The binder covered a mostly helical surface of the target, a CBS domain-containing protein from the Patescibacteria group. Leucine, isoleucine, valine, methionine and phenylalanine side chains made up much of this surface, alongside several acidic and other polar residues. The binder was a 67-residue minibinder that laid its first helix along the site, with further contacts from its second and third helices. All structures and outcomes described here were computed predictions, and none was tested experimentally.

Target sequence: MTDIFVKDVMVKEVVSVQPDTPLLKAAQIIMEHNFDGVPVVDKENKLVGILTEYNLIEKSSSIHLPTFQKILENLKVLKQDSAEFQKEVKEVSALKVKDVMNNDPLTLAPEASFEEMIKTFREHHRVNPIPVIDKDKKVIGVVSRFDVLKPLQLLNKKL

Starting binder sequence: SDEMLIVFFIMLYLYFRQKAKQGTMDESARRRFLRHLRQFREYLAENDNKYADFILRHIDRMERYLN

Folding the sequences together gives this model.
């Protein structure tokens, strides 16, 4: 086994958001980049949370379900704007990342082993991605479940 | 409102994307999702919306994925 560390497989160009970022803007960033989630950082790039697709789906499920189902059947109903649905959308539009994010995310050190990374993903089924932080808690990378495959990809390129 | 459409689209898109990633999207769910995407496209053809380009790009992306 070559010694492979988190820093060897992590994505170093990190897209992050701030706690005060409007939630809909953060959701668009996640969708535009096809991410599973993004780290949430303060002005000094220190990790304060993570915002994931799961957080967004969980929060959006608070919208009044019968109204949501009616709109799915026929989008022309949007022209008639339900007062109740309008209120719920207005509330969601006012949310910030900090209102929805996980504020106690799992993290990894860059010097953590590849095996530790695999163990962390195996033990925490719904966690994806995991921020990589330095000793000052600054975000220096992210790893995802896909990055478990990178050592195989590196071996194949050498062949 | 413009915000109503984008909130609704994001909810729908992320829900079905999660099902696709989990391998839990059967043929019936796939057909329903494609029908909803077509409904959004038709709505945007008749109604101006500031999020139209964002929505249409993601519809195109998902339709290519689902065929």

Each mutant was built on the working design, meaning the highest-ranked binder up to that point, and was compared with it. The starting sequence held that role initially, and all swaps were in the binder.

The swap R17->A, in helix 1, ranked lower than the starting design. The arginine had formed a salt bridge with target E53 and hydrogen bonds with target N34 and the backbone of F35. Alanine only grazed E53, and binder L14 also lost its contacts with target M31 and E53. A methyl group probably had neither the reach nor the charge for this polar patch.

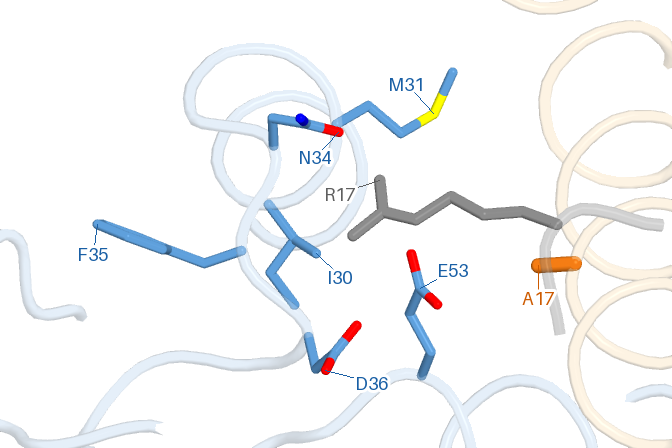
R17->A near target N34, F35, D36 and E53, with the old side chain in gray, the new one in orange and target residues in blue. Only one of the repeated predictions is pictured each time, with dashes for its possible hydrogen bonds; the discussion ignores those that don't recur across predictions.

R17->L, at the same position, was computed to be unfavorable. The mutant could not be placed reliably on the target, so its contacts were unknown. Leucine is larger than alanine, but its side chain cannot supply the hydrogen bonds or salt bridge of arginine either, which suggested that nonpolar bulk was no substitute. R17 was retained.

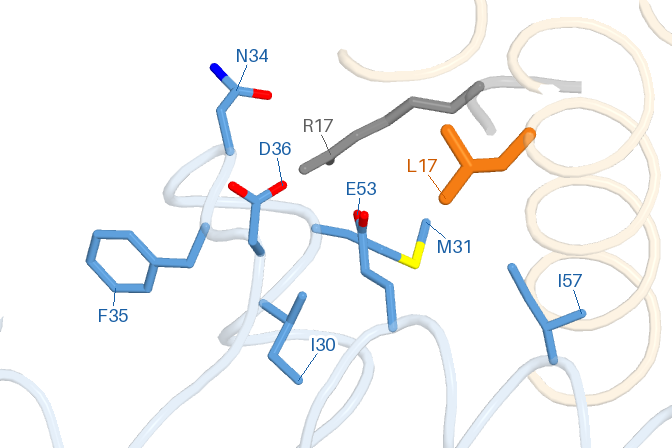
R17->L shown with target N34, F35, D36, E53 and I57.

With R61->V, in helix 3, the modelled interaction got weaker. The arginine had donated a hydrogen bond to the backbone of target M31, whereas valine made no consistent contact with the target. Its short, branched side chain also suits a helix less well, and either effect may have contributed. The swap was dropped.

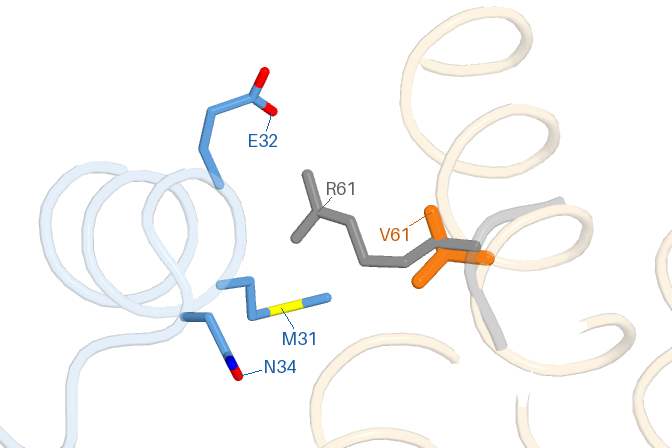
R61->V beside target M31, E32 and N34.

A mutant combining Q39->N in helix 2 with R57->N in helix 3 ranked higher. Binder Q39 had rested against target L75, and the shorter N39 instead hydrogen-bonded to the backbone of target L72. Binder N57 gave up the arginine's salt bridge with target E32 and found no lasting partner.

Elsewhere, binder R35 gained a salt bridge with target E73, and binder Y51 and F54 met target Q28 and E32, respectively. Contacts were lost between binder L14 and target M31, binder R17 and the target F35 backbone, and binder H58 and target E32. The benefit could not be assigned to either swap alone, and both entered the working design.

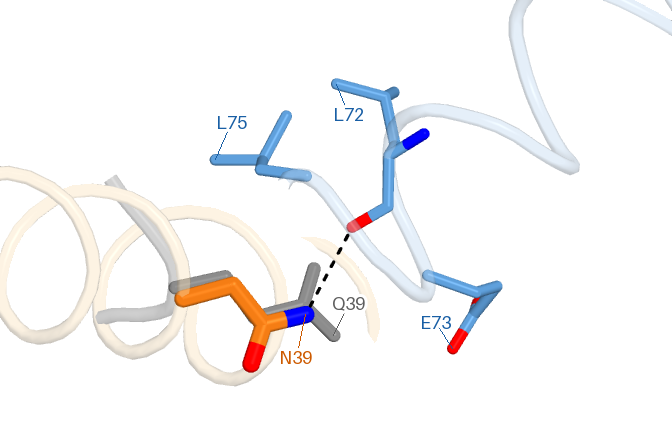
Q39->N with target L72, E73 and L75.

F8->A, in helix 1, was inferior by the score to this new working design. The phenyl ring had lain among target F68, I71, L78 and F85, while alanine only brushed F68, I71 and L72. Binder R17 regained its hydrogen bond to the target F35 backbone, but binder M11, R35 and Y51 lost their respective contacts with target I63, E73 and Q28. In this sequence, removing the ring appeared to unsettle the wider interface, and F8 stayed.

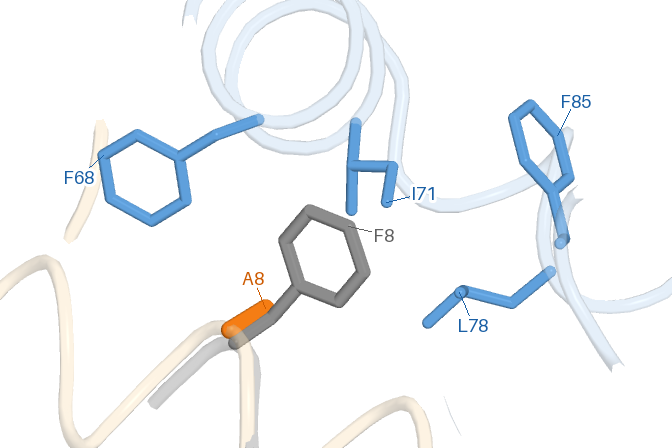
F8->A among target F68, I71, L78 and F85.

The helix 3 swap H58->I ranked far lower and was set aside. Histidine had both leaned on target M31 and hydrogen-bonded to its backbone. An isoleucine side chain cannot make that bond, which may have mattered in this background, but the mutant gave no dependable binding geometry from which to establish the cause.

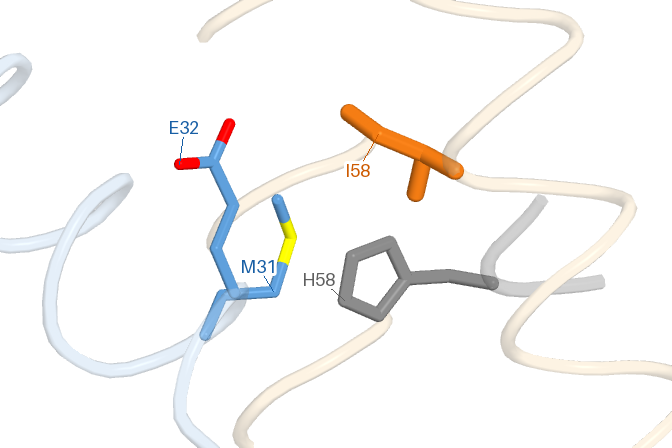
H58->I next to target M31 and E32.

R35->H, in helix 2, made the modelled interaction weaker. The salt bridge from arginine to target E73 became a hydrogen bond from histidine to the same residue. Histidine is shorter and mostly uncharged at neutral pH, so it was probably a poorer partner for the carboxylate. The working design kept R35.

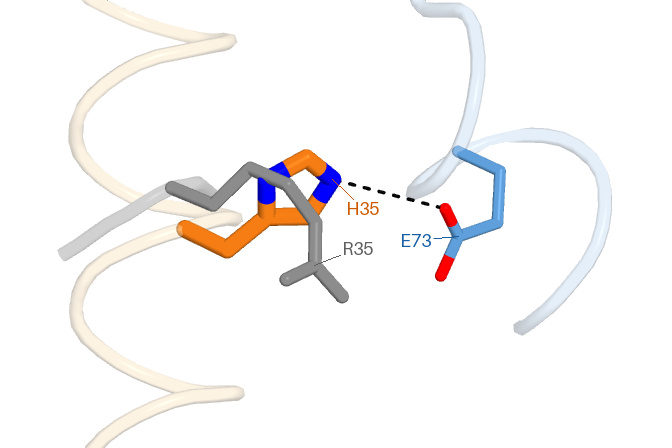
R35->H shown with target E73.

R61->G was computed to be unfavorable. In this working design the arginine only skimmed target M31, E32 and N34, and glycine had no persistent contact, so the contacts explained little. Glycine, like the valine tried earlier, favors a helix less than arginine does, and a less stable helix 3 was one possible cause. The swap was not kept.

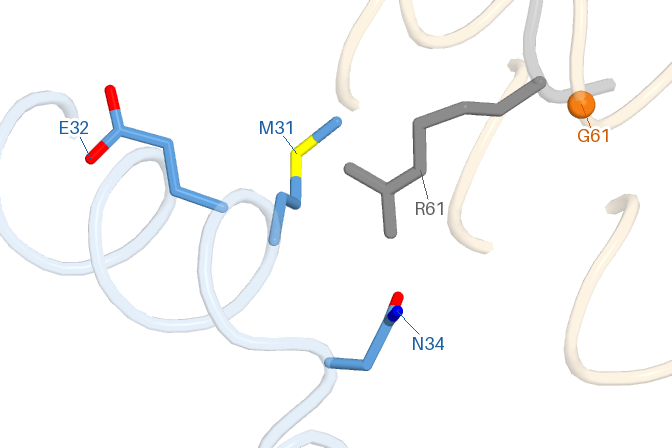
R61->G near target M31, E32 and N34.

The paired helix 1 swaps I6->L and Y15->M were superior by the score. Neither original residue had engaged the target consistently. In the mutant, binder L6 lay against target Q28 and binder M15 against the ring of target F68. Leucine branches farther from the backbone than isoleucine, and methionine is more flexible than tyrosine, so both may have reached the surface more easily. The comparison did not separate their effects, and both were carried forward.

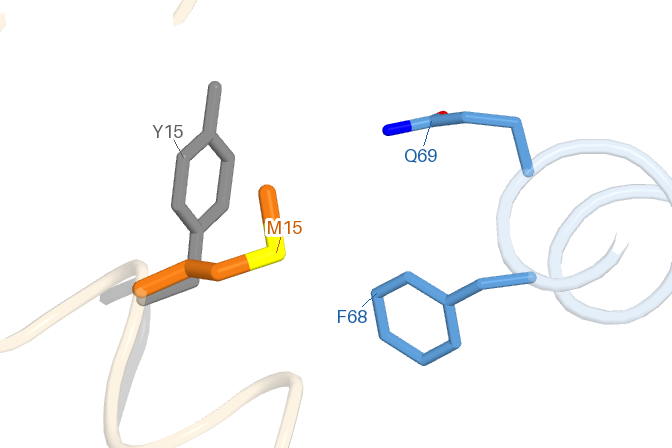
Y15->M beside target F68 and Q69.

When M11->Y and R17->Q were introduced together in helix 1, the modelled interaction got much weaker. Tyrosine touched the same target residues as methionine had, namely S60, I63 and F68. Glutamine offered a hydrogen bond to target E53 in place of the arginine's salt bridges with target D36 and E53 and its hydrogen bond to N34. Loss of charge was consistent with the earlier results at position 17, although a cost from the bulkier tyrosine could not be excluded. Neither swap was adopted.

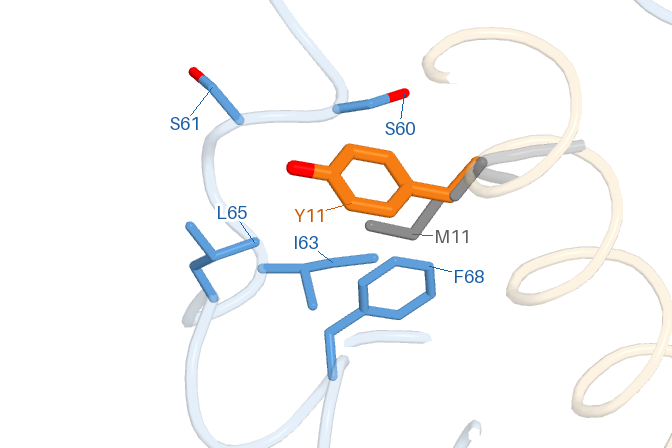
M11->Y with target S60, I63 and F68.

The mutant carrying L6->D and L12->P, both in helix 1, ranked far lower and was discarded. Binder L6 had contacted target Q28, and binder L12 had lightly touched target F68 and L72. The position of the mutant on the target was too uncertain to interpret. Proline lacks the backbone hydrogen-bond donor that a helix needs, and aspartate put a charge where a nonpolar side chain had been, so either or both could have been responsible.

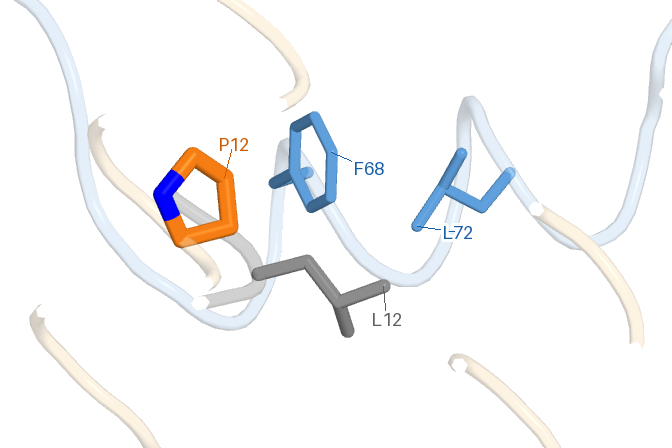
L12->P near target F68 and L72.

L14->R was computed to be strongly unfavorable. From helix 1, the leucine had nestled against target E53, L56 and I57, whereas the arginine mutant yielded no trustworthy complex. Although E53 offered an opposite charge, L56 and I57 are nonpolar, and a long, charged side chain was probably hard to accommodate against them. L14 remained in place.

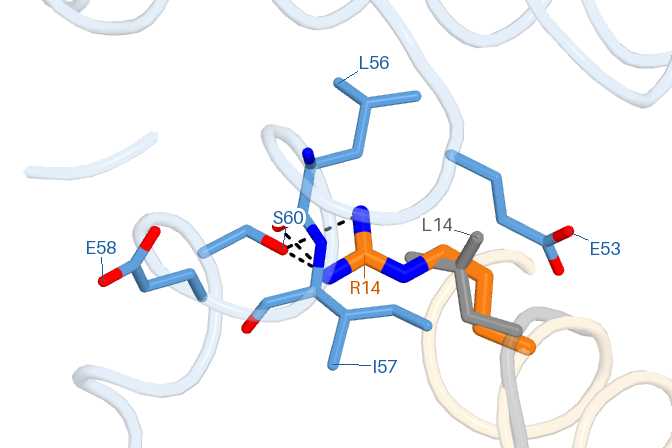
L14->R among target E53, L56, I57 and S60.

F54->H, in helix 3, was far inferior by the score. The phenylalanine had spanned target Q28, M31 and E32, and no reliable placement emerged for the mutant. The smaller, more polar histidine ring may have been a poor cover for the methionine and the aliphatic parts of its neighbors. The working design was unchanged.

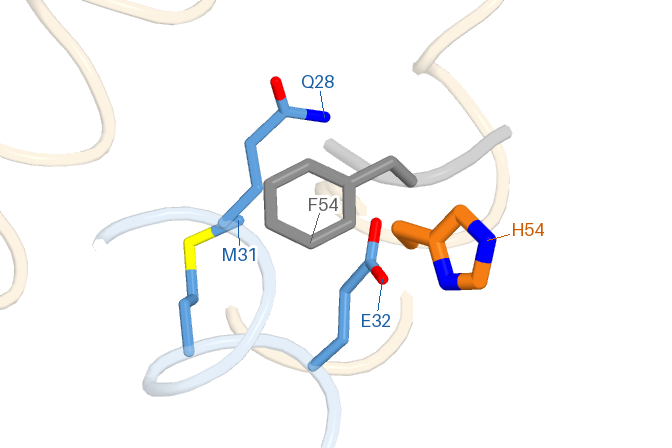
F54->H shown with target Q28, M31 and E32.

F8->A, now made in the design containing L6 and M15, ranked higher and was carried forward. The ring had again contacted target F68, I71, L78 and F85, and alanine made only glancing contact with F68, I71 and F85. This time, however, binder L5 gained contact with target L75, binder L12 with target L72, and binder Y43 with target K79. The smaller residue may have let helices 1 and 2 settle against the target. Since the two backgrounds differed only at binder positions 6 and 15, the reversal suggested that the value of the ring depended on other residues along its helix.

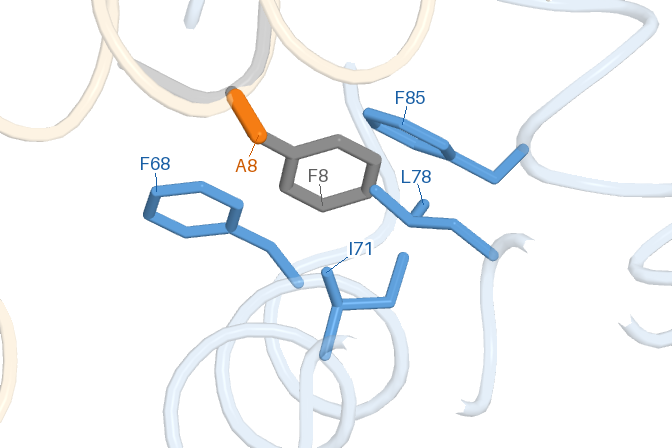
F8->A in the design containing L6 and M15, with target F68, I71, L78 and F85.

M15->Y, which restored the starting residue, made the modelled interaction much weaker. Methionine had lain against target F68, while tyrosine lost that contact and merely brushed target L65. This single swap isolated position 15 and supported a contribution from methionine, at least alongside binder A8. Its flexible side chain probably fitted the target ring in a way that tyrosine could not, and M15 was kept.

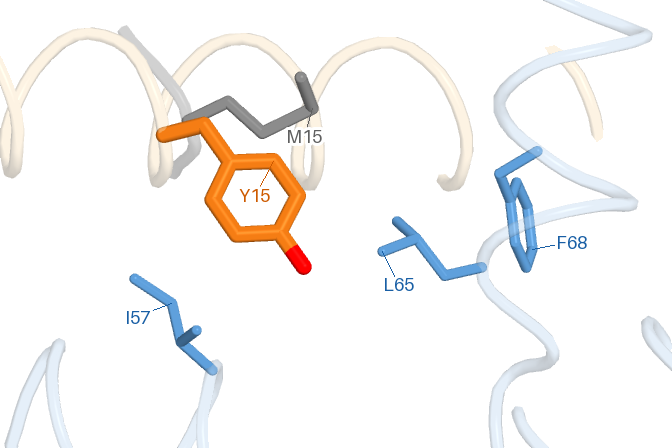
M15->Y near target I57, L65 and F68.

M11->K ranked about level with the working design. Methionine had contacted target I63 and F68. Lysine kept the F68 contact, hydrogen-bonded to the backbone of target S60 and formed a salt bridge with target E88. Binder R61 also gained a hydrogen bond to the target E32 backbone, while binder L5 lost contact with target L75. The polar gains may have been offset by lost packing and the cost of stripping water from a charge. M11 stayed.

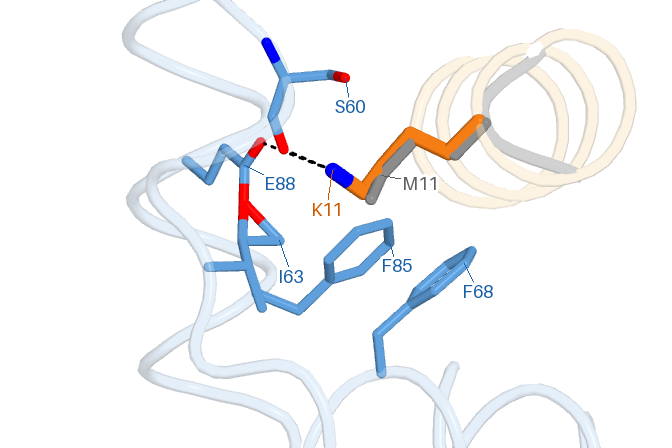
M11->K with target S60, I63, F68 and E88.

H58->I, repeated in the design containing L6, A8 and M15, was computed to be favorable and was adopted. Isoleucine stayed against target M31 but lacked the histidine's hydrogen bond to that residue's backbone and its contact with target E32. Binder R61 gained a hydrogen bond to the target E32 backbone and contact with target N34, and binder L6 reached target L24. A nonpolar side chain suits a methionine partner, and the neighboring gains may have compensated for the lost bond. The sharp contrast with the earlier attempt suggested that changes in helix 1 had altered what helix 3 could accommodate.

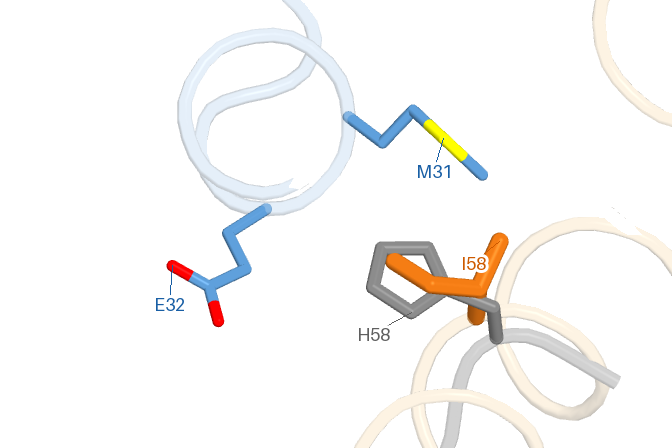
H58->I in the design containing L6, A8 and M15, beside target M31 and E32.

This mutant was the best design overall. It carried I6->L, F8->A, Y15->M, Q39->N, R57->N and H58->I, ranked far higher than the start, and had a confidently predicted interface.

Final binder sequence: SDEMLLVAFIMLYLMFRQKAKQGTMDESARRRFLRHLRNFREYLAENDNKYADFILNIIDRMERYLN

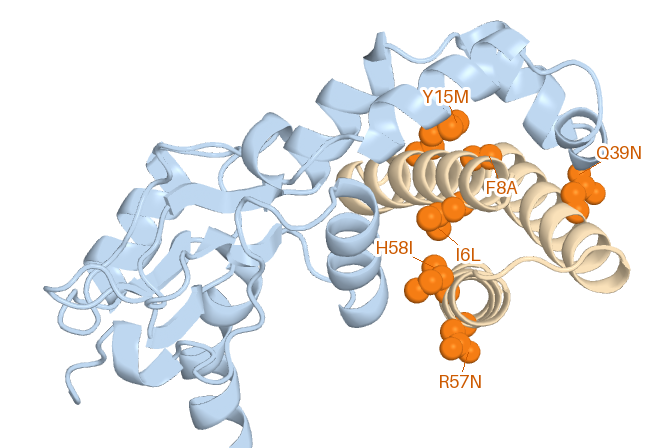
The whole final complex, with the target in pale blue, the binder in pale orange and the side chains that differ from the start as orange spheres.

Against this target, the predictions favored a largely nonpolar face on binder helix 1, with leucine at position 14 against target L56 and I57 and methionine at 15 against target F68. Binder L6 met target L24 and Q28, although its effect was never isolated, and position 11 accepted either methionine or lysine, both long and flexible. Binder M4, L5, V7, F40 and Y43 covered the region around target L75, L78, F85 and V89 but were not varied. On helix 3, phenylalanine was preferred at position 54, over target M31.

The predictions also favored long, positively charged side chains at the polar parts of the site: binder R17 facing target D36 and E53, binder R35 facing target E73, and binder R61 near the backbone of target M31 and E32. Binder N39 and N57 were supported only as a pair. Changes to avoid, by the same predictions, were removing those arginines, placing arginine at 14, tyrosine at 15 or histidine at 54, and probably introducing proline or glycine into the helices. A small residue at position 8 and an aliphatic one at 58 were favored only after other swaps were in place, so each had to be judged within the surrounding sequence.